# Substitutions in a minibinder against ADP-ribosyl-(dinitrogen reductase) hydrolase

Let's begin with the surface the binder covers. Our target, ADP-ribosyl-(dinitrogen reductase) hydrolase from Pseudomonadota, presents a loop of mixed hydrophobic and charged side chains, one face of a helix, and a tryptophan from a strand.

The target sequence is: MGIIISKQILEKLTDRHGVSEKEVHEAFDNRTGKLLFDLREQHATDPRTQWFIALTNHRRLLKVCFVPREGNVHIRTAYIASDEELRIYRAHGKPSDF

The starting minibinder, 80 residues long, is: NNGGEKLSKKEAIKVAIKEVKKALKTGDYRESIFRLARLFRQNLSEKDFNKMLFILYSMQSSEDFRAAFKKFLKMLKKAQ

Predicted starting complex, target first:
Amino acid sequence: MGIIISKQILEKLTDRHGVSEKEVHEAFDNRTGKLLFDLREQHATDPRTQWFIALTNHRRLLKVCFVPREGNVHIRTAYIASDEELRIYRAHGKPSDF
Amino acid sequence: NNGGEKLSKKEAIKVAIKEVKKALKTGDYRESIFRLARLFRQNLSEKDFNKMLFILYSMQSSEDFRAAFKKFLKMLKKAQ
């Protein structure tokens, strides 16, 4: 299973969100909670977008959104989770380390 | 949707009640949750949407969809 990040998305992550490709990989490696379906999405993706929150190695709480395709994960976005997103994820994603 | 037209909160709740009743009859719970999320996103304030969103995530992870939808229906009727 590979993590696919297009050039356009990687530029957005680094320039707008201050999130590195390395941090995205760390989030997947460190994930302790469930994957949730994205209910905020205006338009359905096919397959549906999923998201989680995980700690980076420097303990930043990173939200990652992706679409699973052909055994890989295609990153849609990643950014530091908001307080509301953390509230939802703690309750329903049930992470063990935050 | 109807172009740029937003439903009032009362109208959105009325539509949500119809959607929940339909899901209880058809058993199409998972897709109903996505339809409810879209309805609320399009028509409610951010504060009200976030409140509904928390509930919808609880329903999505429920072991008993029928019970979760019946509970949600009661809540919607009280908000009507």

Nothing here is measured: the structures and the effects on binding are all computational predictions.

At the start, the binder's second helix lies along the target's loop, meeting Phe37, Leu39, Arg40, Gln42 and Arg48. Its third helix reaches both that loop and the target's helix, which offers Glu84, Arg87, Ile88, Ala91 and His92. Each variant is made from the best design so far, which we'll call the reference, and is compared with it.

1. The Y57T variant is predicted to bind the target far worse than the starting design. Binder Tyr57, on the third helix, rests against target Leu36, Leu39, Trp51, Ile88 and His92, and hydrogen-bonds to Trp51 and the backbone of Phe37 and Leu39. Threonine keeps only the contacts with Ile88 and His92. It has a hydroxyl too, but is presumably too short to carry it across to the loop. Tyrosine stays.

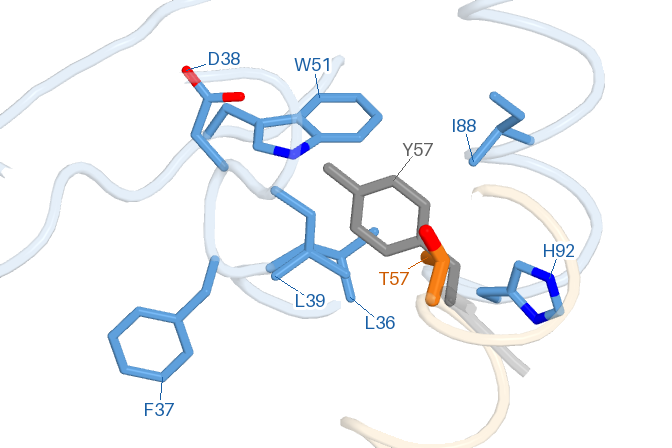
Y57T with target Leu36, Phe37, Leu39, Trp51, Ile88 and His92; in the close-ups, the old side chain is gray, the new one orange and the target's residues blue. Throughout, dashed lines are the polar contacts of just the one model drawn; some don't hold up in repeat predictions, and the text doesn't count them.

2. With R41T and Q60V, the modelled binder holds the target much less tightly. Binder Arg41, on the second helix, lies against target Arg40 and Gln42 and hydrogen-bonds to the Arg40 backbone, whereas threonine only grazes the loop. On the third helix, binder Gln60 meets target Phe37, but valine finds no lasting partner. Both shorter side chains give up contact, so we can't apportion the loss, and neither is kept.

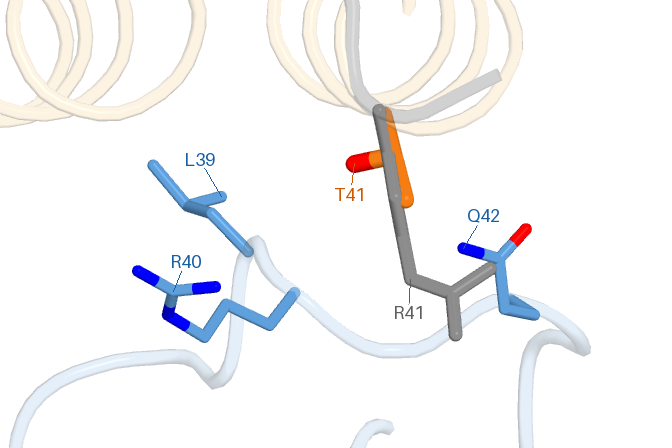
R41T with target Leu39, Arg40 and Gln42.

3. The pair L56V and S58E seems, by prediction, to hurt binding. Both sit on the binder's third helix. Position 56 hardly reaches target Leu39 as either leucine or valine. Binder Ser58 just brushes target His92, while the longer glutamate presses against it. An added contact need not be a favorable one, though either substitution could be responsible here. The reference is unchanged.

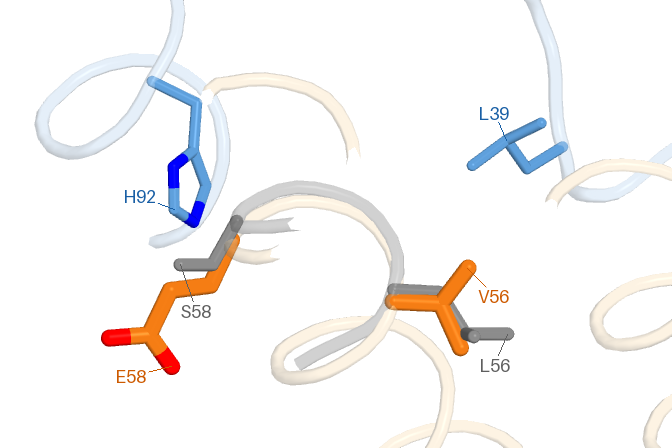
S58E and L56V with target Leu39 and His92.

4. Now take the binder carrying R30L and N50S, which outperforms the reference in predicted binding. Binder Arg30, on the second helix, has no settled contact, but leucine lies against target Phe37, a natural hydrophobic pairing. On the third helix, binder Asn50 hydrogen-bonds to target Arg40 and touches Glu84; serine hydrogen-bonds to Glu84 instead. Binder Gln60 also gains a hydrogen bond to the target's Phe37 backbone, while binder Leu53 loses target Ile88. The credit belongs to the pair, and both enter the new reference.

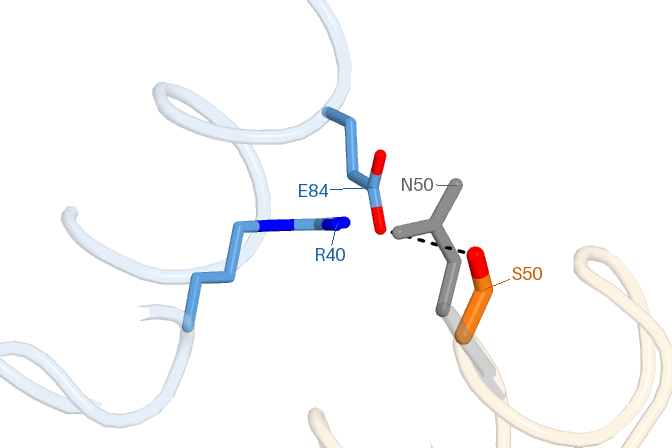
N50S with target Arg40 and Glu84.

5. For F34Y, binding is expected to fall. Binder Phe34, on the second helix, sits among target Phe37, Leu39 and Arg48. Tyrosine keeps the last two but loses Phe37, although binder Leu53 regains target Ile88. Perhaps accommodating the hydroxyl shifts the ring away from its aromatic partner in this design. We keep phenylalanine.

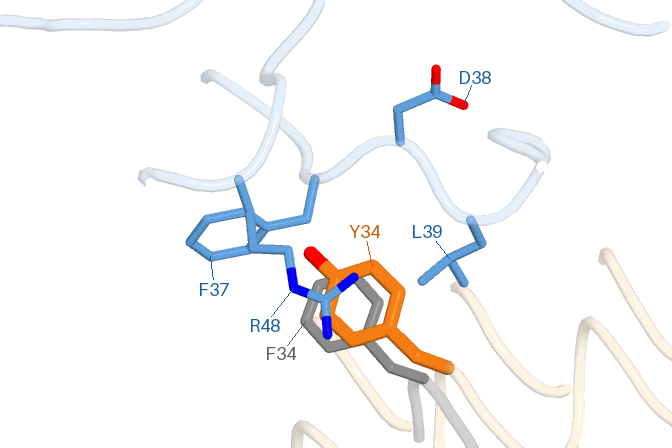
F34Y with target Phe37, Asp38, Leu39 and Arg48.

6. The computed affinity with R41F and S58D trails far behind that of the reference. In this reference, binder Arg41 leans on target Gln42, and phenylalanine does the same. Aspartate at binder position 58 makes fuller contact with target His92 than serine does. These contacts alone don't explain so large a drop. Removing a positive charge, adding a negative one or crowding the histidine could each contribute. Both substitutions are dropped.

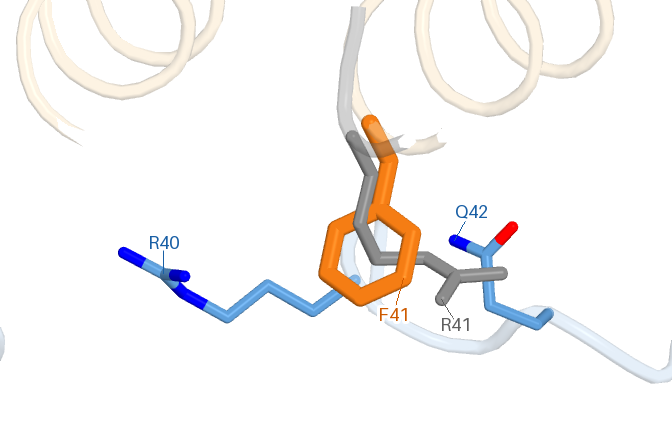
R41F with target Arg40 and Gln42.

7. The variant with Y57H and Q60F is predicted to bind far worse. It can't be placed on the target with confidence, so we can reason only from what is removed. Histidine lacks the reach of binder Tyr57, and phenylalanine has no amide to replace the hydrogen bond from binder Gln60 to the target's Phe37 backbone. Either loss might loosen the hold on the loop. The reference stands.

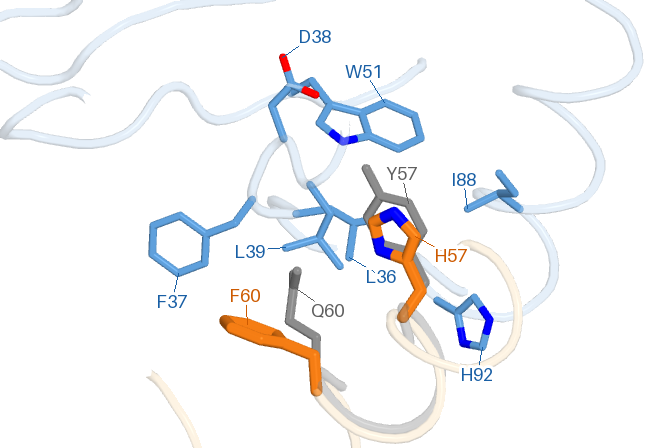
Y57H and Q60F with target Leu36, Phe37, Leu39, Trp51, Ile88 and His92.

8. With M52A and F54D, the modelled binder holds the target about as tightly as before. Binder position 52, on the third helix, has no regular target contact either way. Nearby Phe54 covers target Arg87, Ile88, Ala91 and His92. Aspartate trades that packing for a salt bridge to Arg87 and a hydrogen bond to His92, while the existing backbone hydrogen bond to His92 survives. The polar contacts plausibly make up for the missing ring, but with no gain, the pair isn't carried forward.

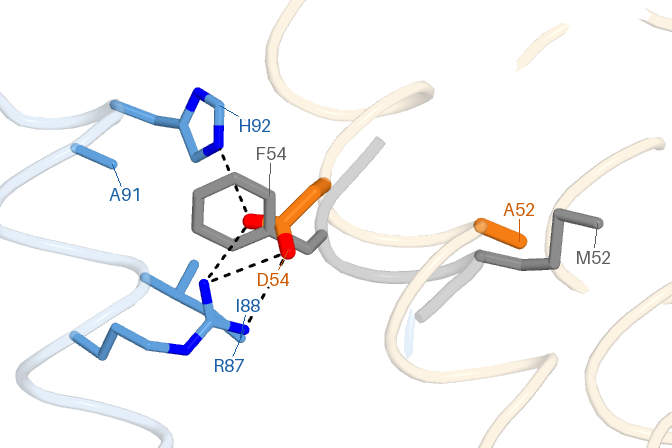
F54D and M52A with target Arg87, Ile88, Ala91 and His92.

9. The prediction for F54K is that it hurts binding badly. No reliable arrangement of the complex emerges, so there are no new contacts to inspect. Lysine takes the ring away from the target's helix, but so does aspartate in the previous variant. A reasonable inference is that charge makes the difference, since lysine would put a positive group near target Arg87. Binder Phe54 remains.

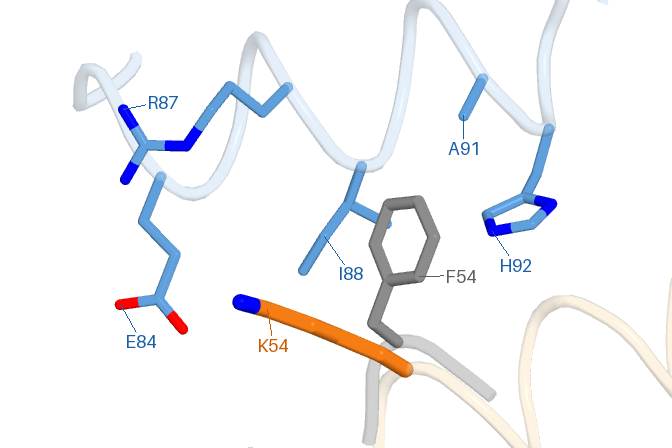
F54K with target Glu84, Arg87, Ile88, Ala91 and His92.

10. Next is the binder carrying S58Q, which underperforms the reference in predicted binding. Glutamine settles against target His92, which serine only skims, and the backbone hydrogen bond between binder Phe54 and that histidine disappears. This time position 58 changes alone, and the new side chain is neutral. That suggests bulk itself is a problem, perhaps because it nudges the two helices apart. Glutamine isn't kept.

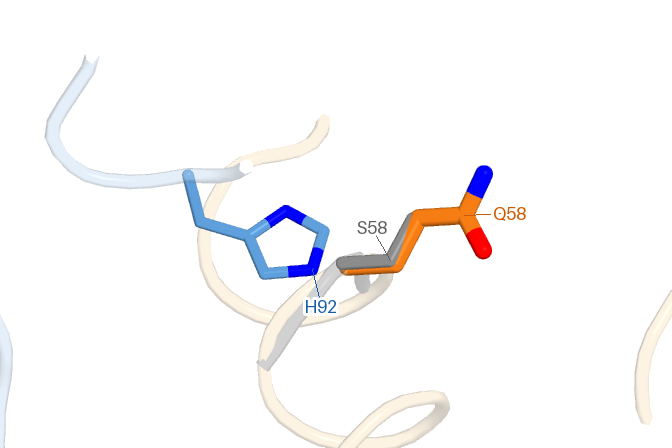
S58Q with target His92.

11. For S61V, binding is expected to rise. Binder Ser61, further along the third helix, makes glancing contact with target Lys34 and His92. Valine adds target Leu36, though all three contacts are faint, so they explain little. A small hydrophobic side chain may simply suit the leucine and the lysine's carbon chain better than a hydroxyl does. Val61 joins the reference.

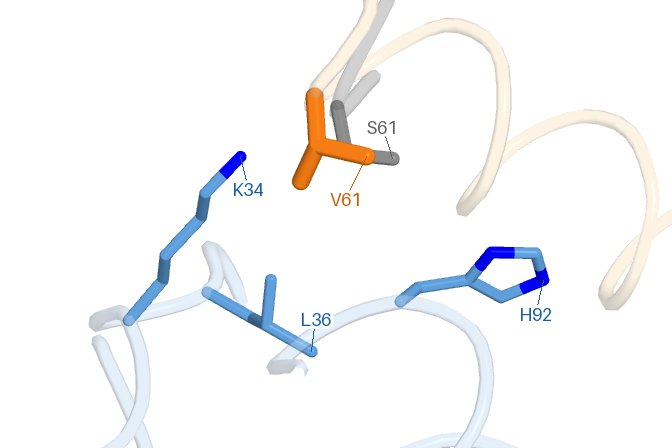
S61V with target Lys34, Leu36 and His92.

12. The computed affinity with Q42N roughly equals that of the reference. The binder's Gln42, on its second helix, makes no consistent contact, and asparagine only brushes the target's own Gln42. Elsewhere, binder Glu46 comes close to the like charge of target Glu84, with no evident net cost. Shortening an amide side chain at the rim seems to matter little, and glutamine stays.

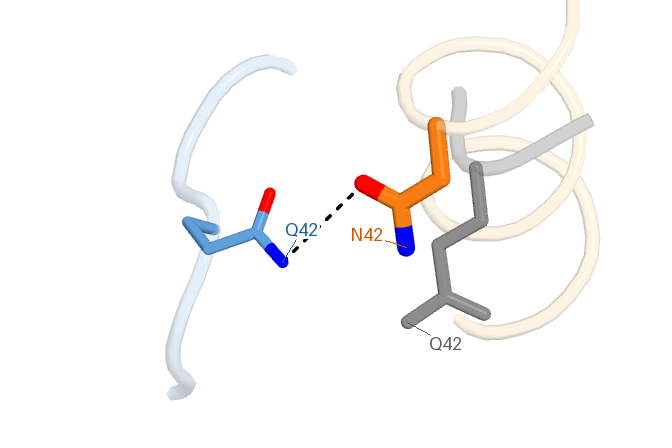
Binder substitution Q42N with the target's Gln42.

13. The F34L variant is predicted to bind the target worse. Leucine preserves the contacts of binder Phe34 with target Leu39 and Arg48 but loses Phe37, as tyrosine does in variant 5. A new hydrogen bond from binder Arg41 to the target's Glu41 backbone apparently doesn't compensate. Being hydrophobic seems insufficient here without the reach and flat face of a ring. Leucine is set aside.

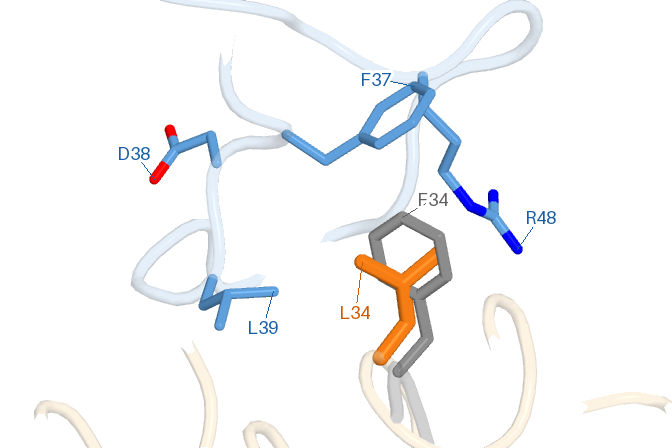
F34L with target Phe37, Asp38, Leu39 and Arg48.

14. With S58G, the modelled binder holds the target more tightly. Serine and glycine both scarcely touch target His92, so the contacts offer no direct explanation. Recall, though, that every variant with a larger residue here fares worse, whether it changes alone or in a pair. Removing the side chain may let the binder's helix sit more comfortably beside the histidine, even though glycine usually costs a helix some stability. Gly58 enters the reference.

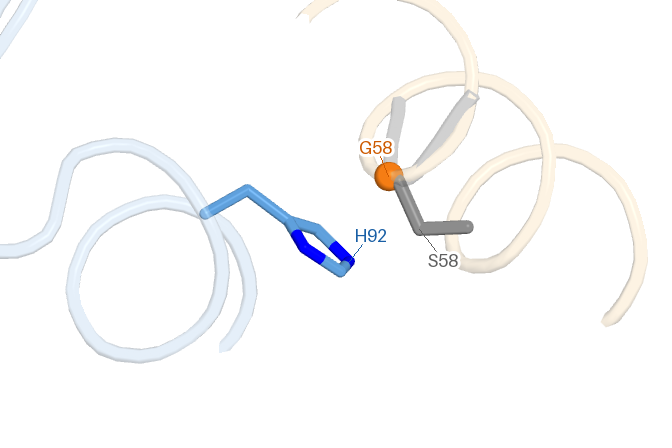
S58G with target His92.

15. The prediction for Q60W is that it hurts binding severely. Binder Gln60 lies against target Leu36 and Phe37 and hydrogen-bonds to the Phe37 backbone. Tryptophan contacts Phe37 and Leu39, without that bond. The effects also spread: binder Leu30 loses target Phe37, and binder Val61 loses the packing it now has against target Lys34. Binder Arg41, Leu53 and Tyr57 gain contacts, but evidently not enough. The bulky ring probably disturbs the fit around the loop, and we keep glutamine.

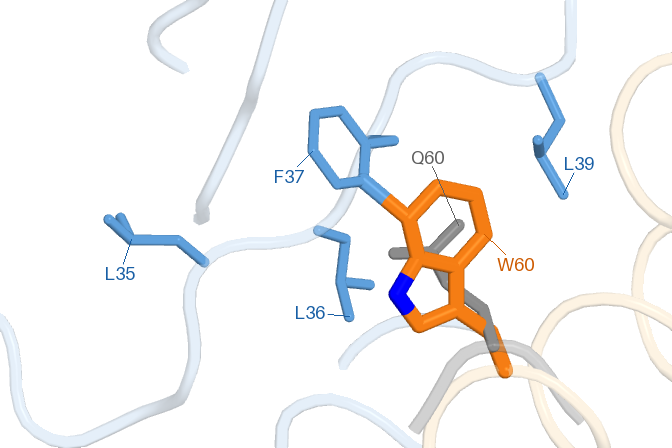
Q60W with target Leu35, Leu36, Phe37 and Leu39.

16. We return to F34Y, now in the binder carrying Val61 and Gly58, and it about matches the reference in predicted binding. This time tyrosine retains all three of phenylalanine's target partners, Phe37, Leu39 and Arg48, although binder Val61 slips off target Lys34. Across the variants at position 34, then, the outcome tracks whether contact with target Phe37 survives, which suggests that this contact matters. Tyrosine brings no advantage, so phenylalanine stays.

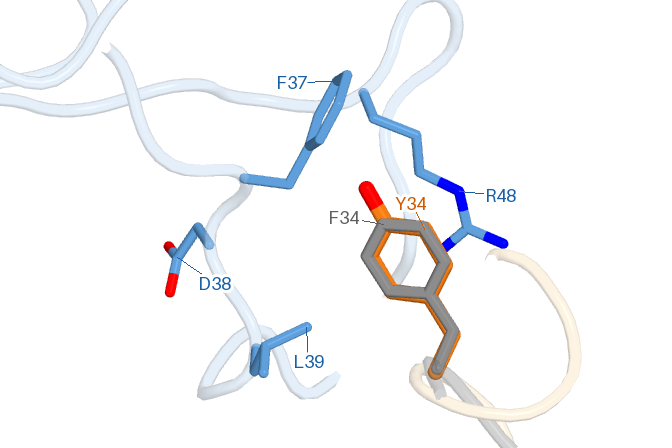
F34Y with target Phe37, Asp38, Leu39 and Arg48.

17. For Q42N, repeated on the present reference, binding is expected to hold about level. Neither glutamine nor asparagine at this binder position keeps a stable contact with the target. Binder Val61 again loses target Lys34 without a clear penalty, so that particular contact is probably dispensable. The substitution isn't adopted.

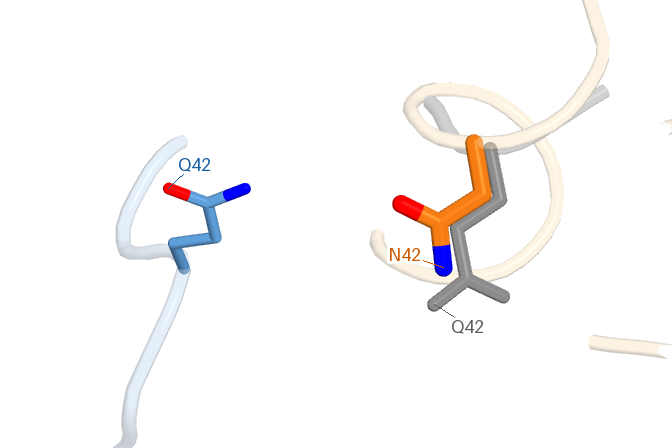
Binder substitution Q42N with the target's Gln42.

That leaves variant 14 as the best design overall. It carries R30L, N50S, S58G and S61V, its interface is modelled with confidence, and it is predicted to bind far better than the starting design.

Its sequence is: NNGGEKLSKKEAIKVAIKEVKKALKTGDYLESIFRLARLFRQNLSEKDFSKMLFILYGMQVSEDFRAAFKKFLKMLKKAQ

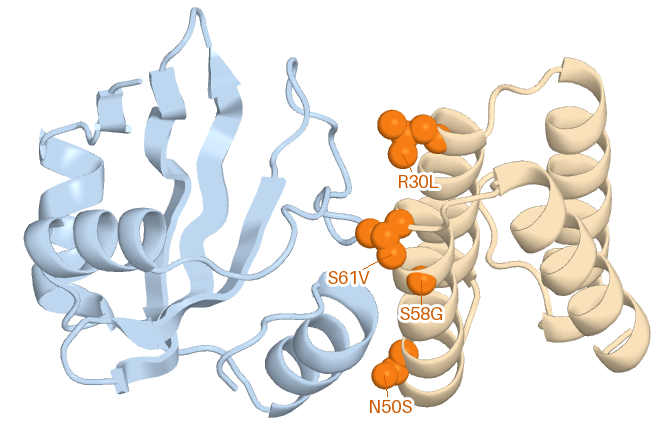
The whole final complex, with the target pale blue, the binder pale orange and the side chains that differ from the start as orange spheres.

So what does this target want from a binder? At the center, the predictions favor tyrosine at binder position 57, spanning the target's loop and helix and hydrogen-bonding to Trp51 and the loop backbone. Around target Phe37, they favor an aromatic ring at binder position 34 and a glutamine at 60 that can bond to the backbone. Binder Arg41 is also worth retaining for its reach to the loop, though it is only ever replaced alongside another substitution. Binder Ile33, Ala37 and Leu53 surround target Leu39, and binder Glu31 pairs with target Arg48, but no variant tests them.

Around that center, the predictions favor binder Leu30 and Ser50 taken together, a small hydrophobic valine at 61 and glycine at 58. Position 54 accepts phenylalanine or, at least alongside M52A, an aspartate facing target Arg87. They argue against lysine at 54, shorter side chains at 57, bulk at 58, large rings at 60, and any substitution at 34 that lets go of the target's Phe37.